Target, Carrier domain-containing protein: MAELTEPTDLSGLTALVAEVLQIPAAEVTEETGTATTAAWTSLRHVQIVSRVEHAYGIRLTAREVRRCRSVGALRAALTAKRGTP

Starting nanobody, numbered sequentially along the chain: QVQLVESGGGLVQPGGSLRLSCAASGFPGVFSSEDVVGWFRQAPGQGLEAVAAIFVSDGYIYYADSVKGRFTISRDNSKNTLYLQMNSLRAEDTAVYYCAAGGGGLGGSGSGTDYWGQGTLVTVSS

Here is the predicted structure of the unmutated complex.
Amino acid sequence: MAELTEPTDLSGLTALVAEVLQIPAAEVTEETGTATTAAWTSLRHVQIVSRVEHAYGIRLTAREVRRCRSVGALRAALTAKRGTP
Amino acid sequence: QVQLVESGGGLVQPGGSLRLSCAASGFPGVFSSEDVVGWFRQAPGQGLEAVAAIFVSDGYIYYADSVKGRFTISRDNSKNTLYLQMNSLRAEDTAVYYCAAGGGGLGGSGSGTDYWGQGTLVTVSS
């Protein structure tokens, strides 16, 4: 159960990622990603992308899916999409 | 124990079609009980790319933008098999294709373990 705040509120991103990775939310940082976290497998990457798209009502491009390899990268991409009508 | 085995790869001309199959053994119903099932690919010198996936709990299907309209993921749970129909193939689709199942922990029935096949090579070349 990762039901969170409003779709435009990114404060829930850490909890969403923690839930998919099955690790404590306190262990998730901006650096958590494919390079730093063994739990962030390619399969779970697809899950994270899908959960993010549903939670925030957006679509990530294939390029963004490939490049957003950390919480920080996901936050930056989401922020850019919310700031650009 | 649990094995995912891809087949159907090969050499095909641009514009051609191939159908990949992924047969599972050692885990009956793996493609209906895991949280995410899908196809990934890796081109020479490139990283792993998600091609298509089914989110089992709600039936949502993800496709990479590069394959939308050309590739179709499907499954036959009675045969414990996952498929990828690839049409209108292009040189950039050349890669080793892997099937995978797993993802766990999203309130679904997943085991928490990710399973991967050994891959099947698809070469699109004139």
């Amino acid at each position: 159960m990762a039901e969170l705040t409003e779709p435009t509120d990114l404060s829930g991103l850490t909890a969403l990622v923690a839930e998919v990775l099955q690790i404590p939310a306190a262990e998730v940082t901006e650096e958590t990603g494919t390079a730093t976290t063994a739990a962030w497998t390619s399969l779970r990457h697809v899950q994270i992308v899908s959960r993010v798209e549903h939670a925030y009502g957006i679509r990530l491009t294939a390029r963004e899916v490939r490049r957003c390899r950390s919480v920080g990268a996901l936050r930056a991409a989401l922020t850019a999409k919310r700031g650009t009508p | 124990q649990v094995q995912l085995v891809e087949s159907g790869g090969g050499l095909v001309q641009p514009g051609g079609s191939l159908r990949l199959s992924c047969a599972a053994s050692g885990f009956p119903g793996v493609f209906s009980s895991e949280d995410v099932v899908g196809w990934f690919r890796q081109a020479p010198g490139q990283g792993l790319e998600a091609v298509a996936a089914i989110f089992v709990s709600d039936g949502y299907i993800y496709y990479a933008d590069s394959v939308k309209g050309r590739f179709t993921i499907s499954r036959d749970n009675s045969k414990n098999t996952l498929y990828l129909q690839m049409n209108s193939l292009r040189a950039e689709d050349t890669a080793v294709y892997y099937c995978a199942a797993g993802g766990g922990g999203l309130g679904g029935s997943g085991s928490g373990t990710d399973y991967w096949g050994q891959g099947t090579l698809v070469t699109v070349s004139s």

All structures and binding effects described here are computed, and experiments would be needed to confirm them.

## Variant 1

D58Y+Y60R+G102A alters two CDR2 positions and one in CDR3 of the starting nanobody, which has no reliably modelled binding mode. Predicted affinity rises sharply, and this variant becomes the incumbent.

Tyr58 lies against target His54 and hydrogen-bonds to Glu53 and the Ser50 backbone. Arg60 forms a salt bridge with target Glu53 and a hydrogen bond to the Leu60 backbone, despite the nearby positive charge of Arg59. Ala102 meets target Leu43. Exchanging an acid for hydrogen-bond donors near Glu53 plausibly helps, although the three contributions cannot be separated.

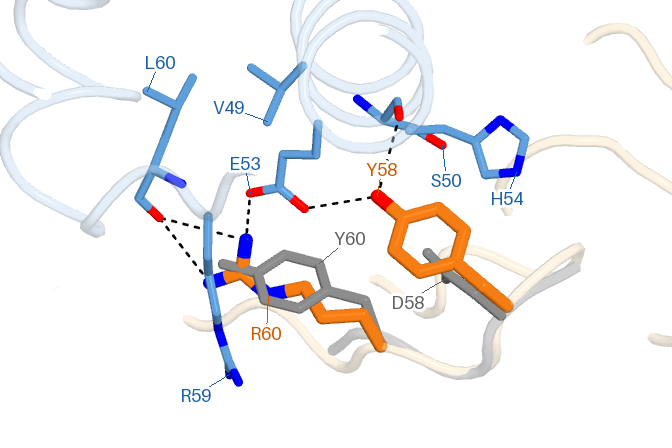
Y60R and D58Y (old side chains gray, new orange) with target Val49, Ser50, Glu53, His54, Arg59 and Leu60 (blue), the old binder overlaid on the new pose. Dashes in these pictures mark polar contacts in a single prediction; the text counts only contacts that most of the models share.

## Variant 2

F55L+Y58N+D114E changes Phe55, which rests on target Val46, Val49 and Ser50; Tyr58, which engages Ser50, Glu53 and His54; and CDR3 Asp114, which contacts Leu43 and pairs with Arg44. The combination is expected to reduce affinity greatly. No dependable pose remains, possibly because two smaller side chains cannot cover the target helix as the aromatic rings did.

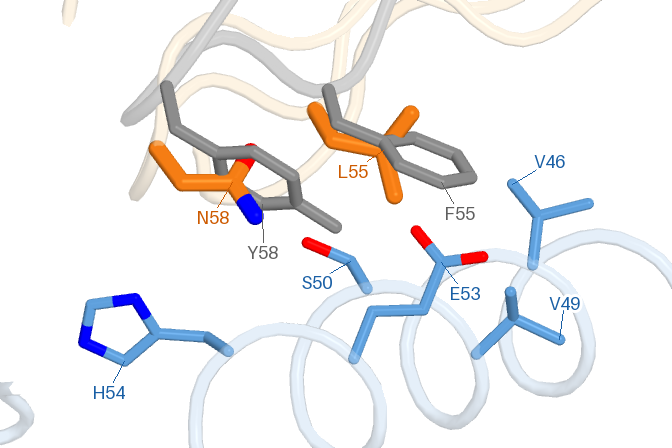
F55L and Y58N with target Val46, Val49, Ser50, Glu53 and His54.

## Variant 3

T113S removes a methyl group from a CDR3 residue with no persistent target contact. The substitution is predicted to improve binding and is carried forward. Ser113 also makes no lasting contact, so the interface offers no direct explanation.

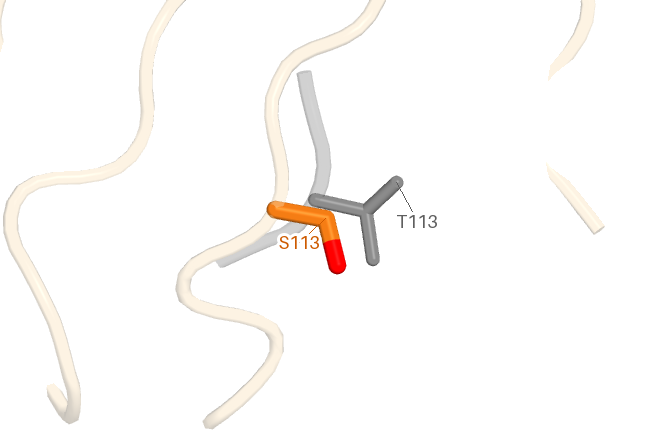
T113S, with no target residue close enough to draw.

## Variant 4

V37I enlarges a CDR1 residue that does not steadily touch the target. Predicted affinity is essentially unchanged, and the incumbent stays. Ile37 likewise finds no partner on the target.

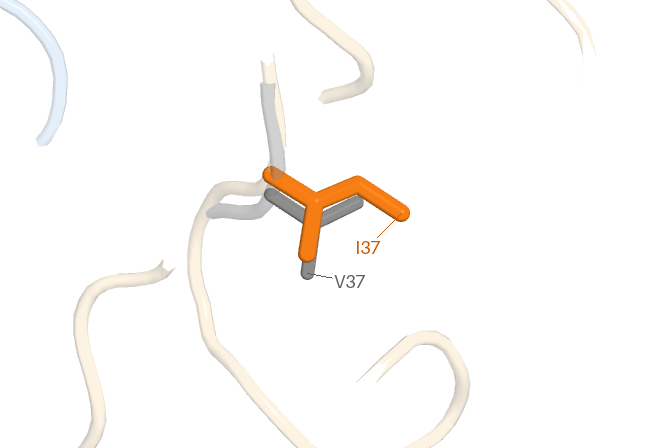
V37I, with no target residue within drawing range.

## Variant 5

E34M replaces a CDR1 acid, which lacks stable target contacts, with a nonpolar side chain. This is expected to enhance affinity, and Met34 joins the incumbent. The methionine makes no steady contact either. Binder Asp114 now packs against target Arg44, but this indirect change does not clearly explain the gain.

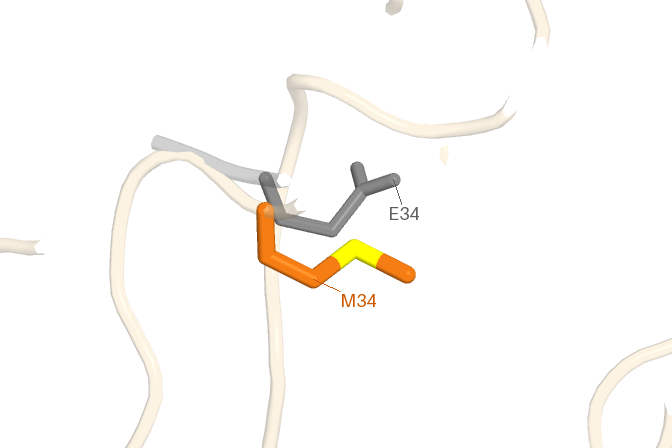
E34M, with no target residue near enough to show.

## Variant 6

In D35E+A102S+G112S, the affected residues are CDR1 Asp35, which hydrogen-bonds to target Gln47 and pairs with Arg51; Ala102, which touches Leu43 and Gln47; and CDR3 Gly112, whose backbone bonds to Arg44. Predicted binding stays about level, and the set is not adopted.

Glu35 keeps both partners, while Ser102 still touches target Leu43 and hydrogen-bonds to Gln47. The Ser112 backbone bonds to target Gln22 instead, and binder Leu48 leaves target Ser42. These conservative changes appear to preserve most of the interface chemistry.

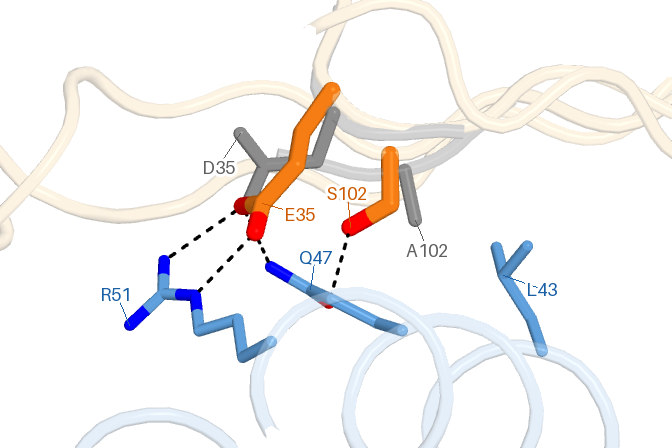
D35E and A102S with target Leu43, Gln47 and Arg51.

## Variant 7

V36G+G110T+D114L alters CDR1 Val36, which sits against target Val46 and Gln47; CDR3 Gly110, which has no steady contact; and Asp114, the partner of target Leu43 and Arg44. Predicted affinity falls steeply. The binder can no longer be placed reliably, perhaps because it gives up nonpolar packing and a salt bridge together.

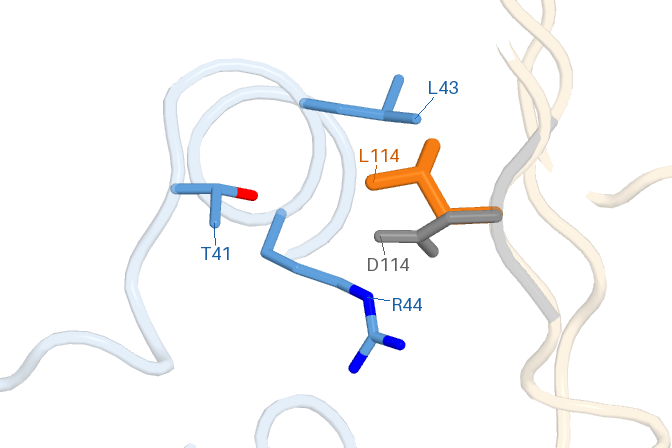
D114L with target Thr41, Leu43 and Arg44, the variant overlaid on the earlier design's pose.

## Variant 8

S57D adds a charge at a CDR2 position that only grazes target Ser50 and His54. It is predicted to impair binding. Asp57 retains just a marginal contact with His54. The contacts explain little, though an added acid may be unfavorable on the loop that engages target Glu53.

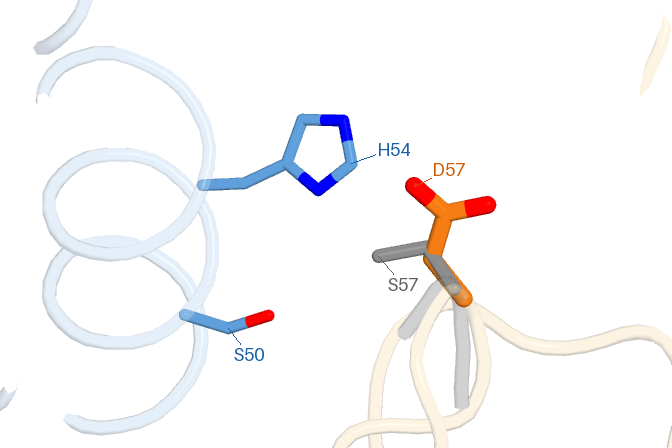
S57D with target Ser50 and His54.

## Variant 9

S111T adds a methyl group to a CDR3 residue that brushes target Gln22. No appreciable change in affinity is expected, and Ser111 is retained. The threonine's contact is equally faint, suggesting that the methyl has little to pack against.

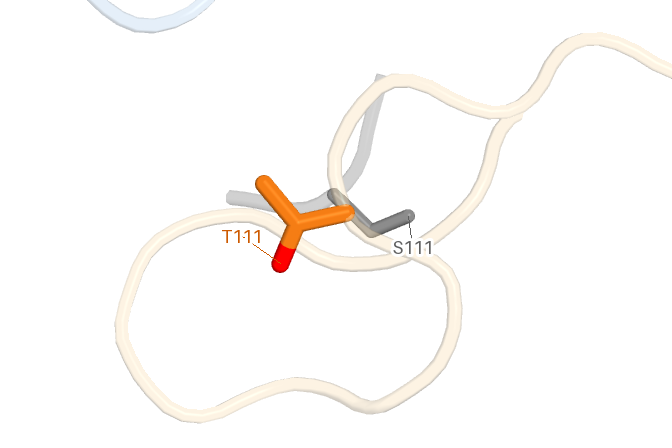
S111T, with no target residue close enough to draw.

## Variant 10

P28T replaces a CDR1 proline with no lasting target contact. Predicted affinity holds about steady, leaving the incumbent in place. Thr28 also stays out of the interface. Binder Asp114 loses its packing against target Arg44, which suggests that this contact matters little while their salt bridge persists.

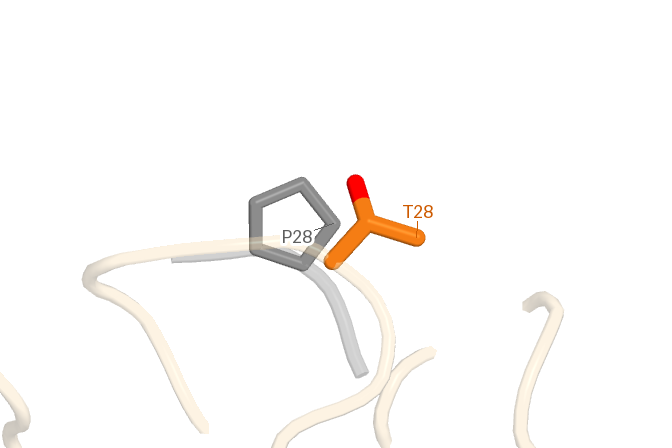
P28T, with no target residue within drawing range.

## Variant 11

F55W enlarges the CDR2 ring that lies across target Val46, Val49, Ser50 and Glu53. A large loss of affinity is predicted. Trp55 packs against Ser50 alone, and binder Tyr58 loses its hydrogen bond to Glu53. The indole is probably too bulky to settle against the two valines as the phenyl ring does.

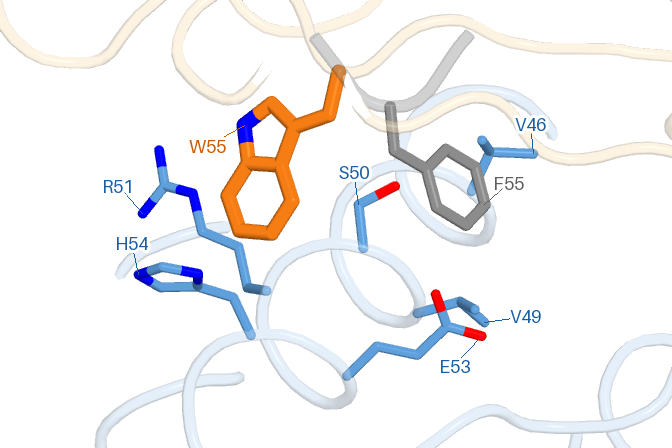
F55W with target Val46, Val49, Ser50, Arg51, Glu53 and His54.

## Variant 12

R60E reverses the charge of the residue that pairs with target Glu53, bonds to the Leu60 backbone and lies beside Arg59. The reversal is expected to reduce affinity severely.

Glu60 forms a salt bridge with target Arg59 but gives up Glu53 and Leu60. Binder Phe55 also loses contact with Glu53, and target Arg44 loses its hydrogen bond to Gly112 and its packing with Asp114. The arginine's interactions apparently outweigh the cost of a neighboring positive charge.

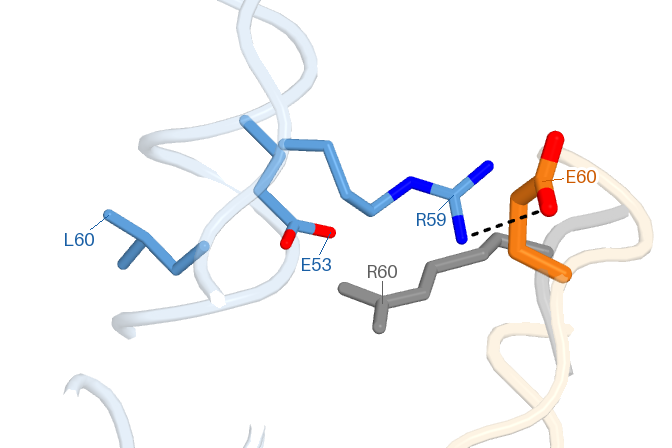
R60E with target Glu53, Arg59 and Leu60.

## Variant 13

A102L lengthens a CDR3 side chain that sits against target Leu43 and Gln47. Predicted affinity falls markedly. Leu102 only skims those residues, and the pose shifts. Binder Asp35 loses its bonds to target Gln47 and Arg51, and Val36 leaves Gln47, while new contacts form with target Ser42, Arg59 and Leu60. The leucine probably displaces the binder from a space suited to alanine or serine.

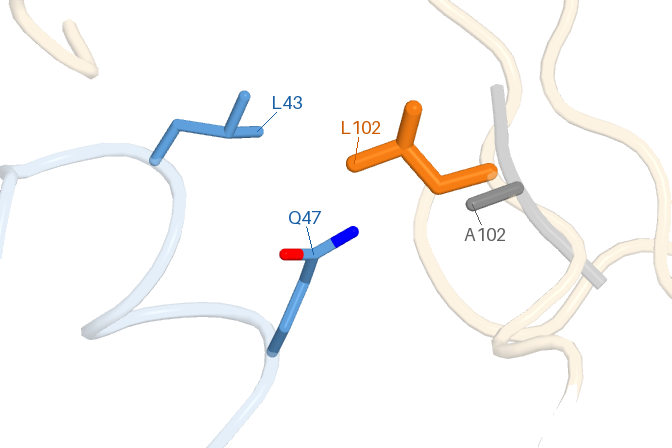
A102L with target Leu43 and Gln47, the old binder overlaid on the new pose.

## Variant 14

Y58E+R60Y+Y115E replaces both CDR2 residues that bond to target Glu53, along with CDR3 Tyr115, which lightly touches target Leu43. Together they are predicted to impair binding greatly, and no reliable pose emerges. Placing an acid near Glu53 while removing its positive partner is a likely cause, though no substitution is isolated here.

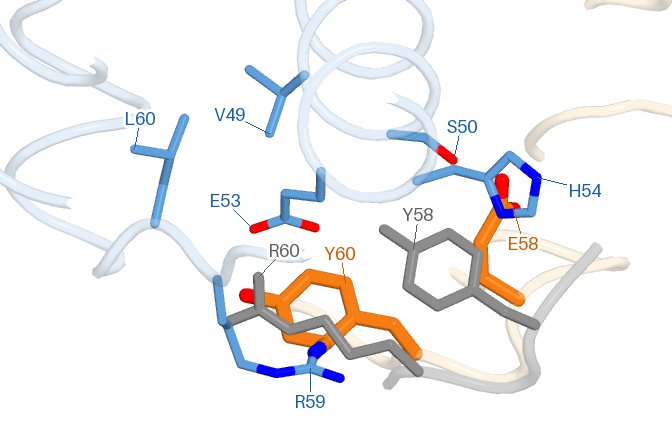
R60Y and Y58E with target Val49, Ser50, Glu53, His54, Arg59 and Leu60.

## Variant 15

D35Y puts an aromatic ring in place of the acid that bonds to target Gln47 and Arg51. Predicted affinity falls. Tyr35 leans on Arg51 but makes neither bond, and binder Leu48, Gly112 and Asp114 lose contacts at target Ser42 and Arg44. Since glutamate is tolerated in variant 6, the carboxylate seems to be what matters.

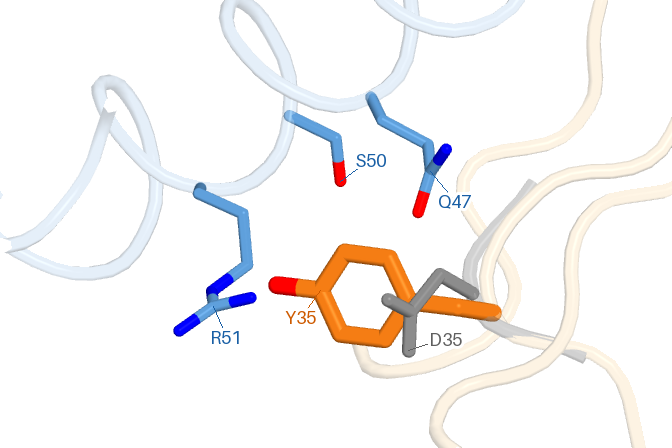
D35Y with target Gln47, Ser50 and Arg51.

## Variant 16

A100H introduces an imidazole where a CDR3 methyl group meets target Leu43. Affinity is expected to drop sharply. The complex no longer has a well-defined arrangement, suggesting that a larger, more polar group does not fit against this leucine.

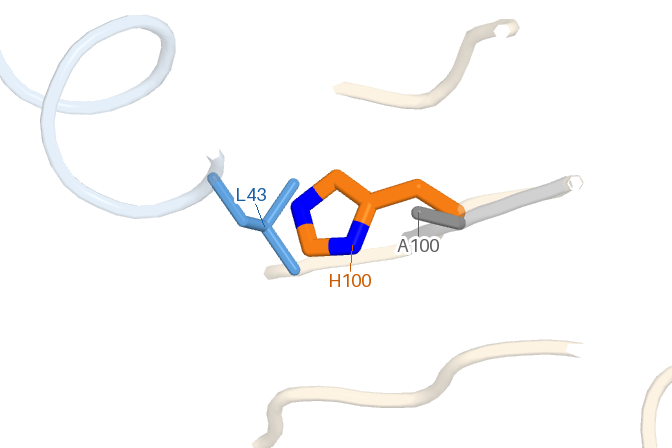
A100H with target Leu43, the variant overlaid on the earlier design's pose.

## Variant 17

F55R+A100G+G110I changes Phe55, which covers target Val46, Val49, Ser50 and Glu53; Ala100, which touches target Leu43; and Gly110, which has no regular partner. Modelled binding is far weaker, and no pose can be assigned with confidence. A charge beside the valines and lost packing at Leu43 could both contribute, as could a less flexible CDR3.

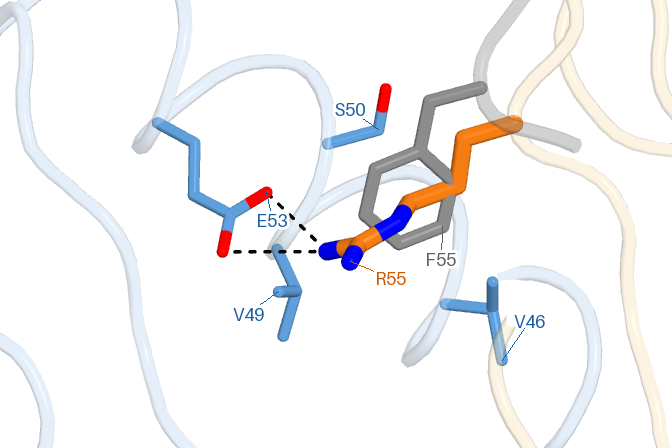
F55R with target Val46, Val49, Ser50 and Glu53.

## Variant 18

G112N adds an amide side chain to the residue whose backbone bonds to target Arg44. Predicted affinity hardly moves, and the substitution is not kept. Asn112 preserves that bond, packs against target Gln22 and hydrogen-bonds to Gln47 and the Val20 backbone. The backbone of binder Gly110 also bonds to Gln22. These polar contacts may only repay the cost of shedding water and ordering a flexible loop.

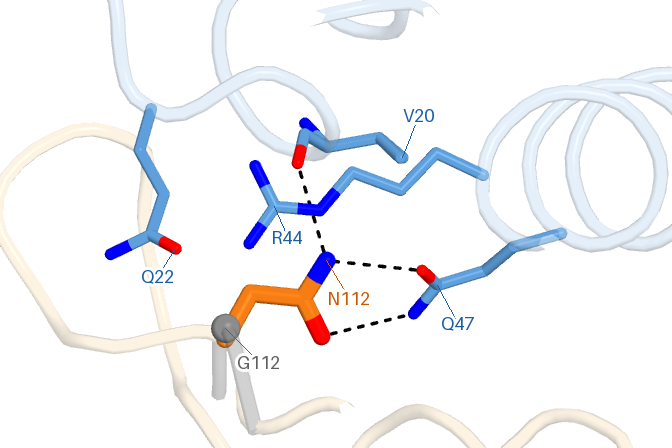
G112N with target Val20, Gln22, Arg44 and Gln47.

## What the predictions favor

The best design is variant 5, which carries E34M+D58Y+Y60R+G102A+T113S and has a confidently modelled interface and far higher predicted affinity than the start.

Final sequence: QVQLVESGGGLVQPGGSLRLSCAASGFPGVFSSMDVVGWFRQAPGQGLEAVAAIFVSYGRIYYADSVKGRFTISRDNSKNTLYLQMNSLRAEDTAVYYCAAAGGGLGGSGSGSDYWGQGTLVTVSS

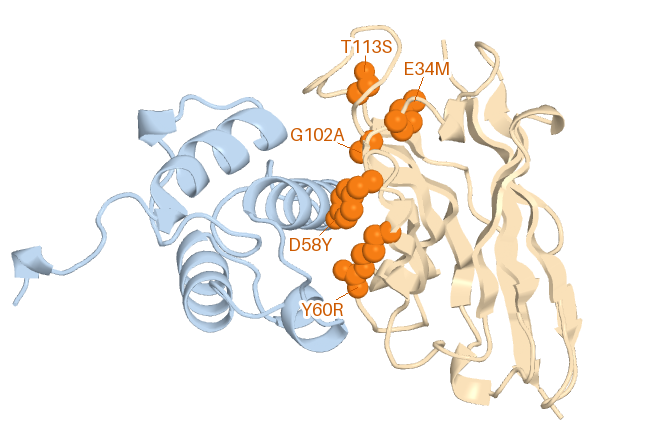
The whole final complex, with the target pale blue, the binder pale orange and the side chains that differ from the start as orange spheres.

The predictions favor closely fitted nonpolar groups along the target helix from Ser42 to His54. Binder Phe55 suits target Val46 and Val49, with Val36 also covering Val46. Target Leu43 is best met by small residues, alanine at binder position 100 and alanine or perhaps serine at 102. Framework Phe40 and Trp116 also contact Leu43, and binder Tyr62 rests on target Ala62 and Val65, although these three binder positions are untested.

Around this core, the favored polar pairings are an acid at binder position 35 for target Gln47 and Arg51, and Arg60 for target Glu53 and the Leu60 backbone. Binder Tyr58 at Glu53 and Asp114 at Arg44 also appear useful, but they are varied only in combinations.

The predictions argue against extra bulk at binder positions 55, 100 and 102, acids at 57 or 60, and loss of the acid at 35. Additional hydrogen bonds from the glycine-rich stretch of CDR3 bring no clear predicted gain.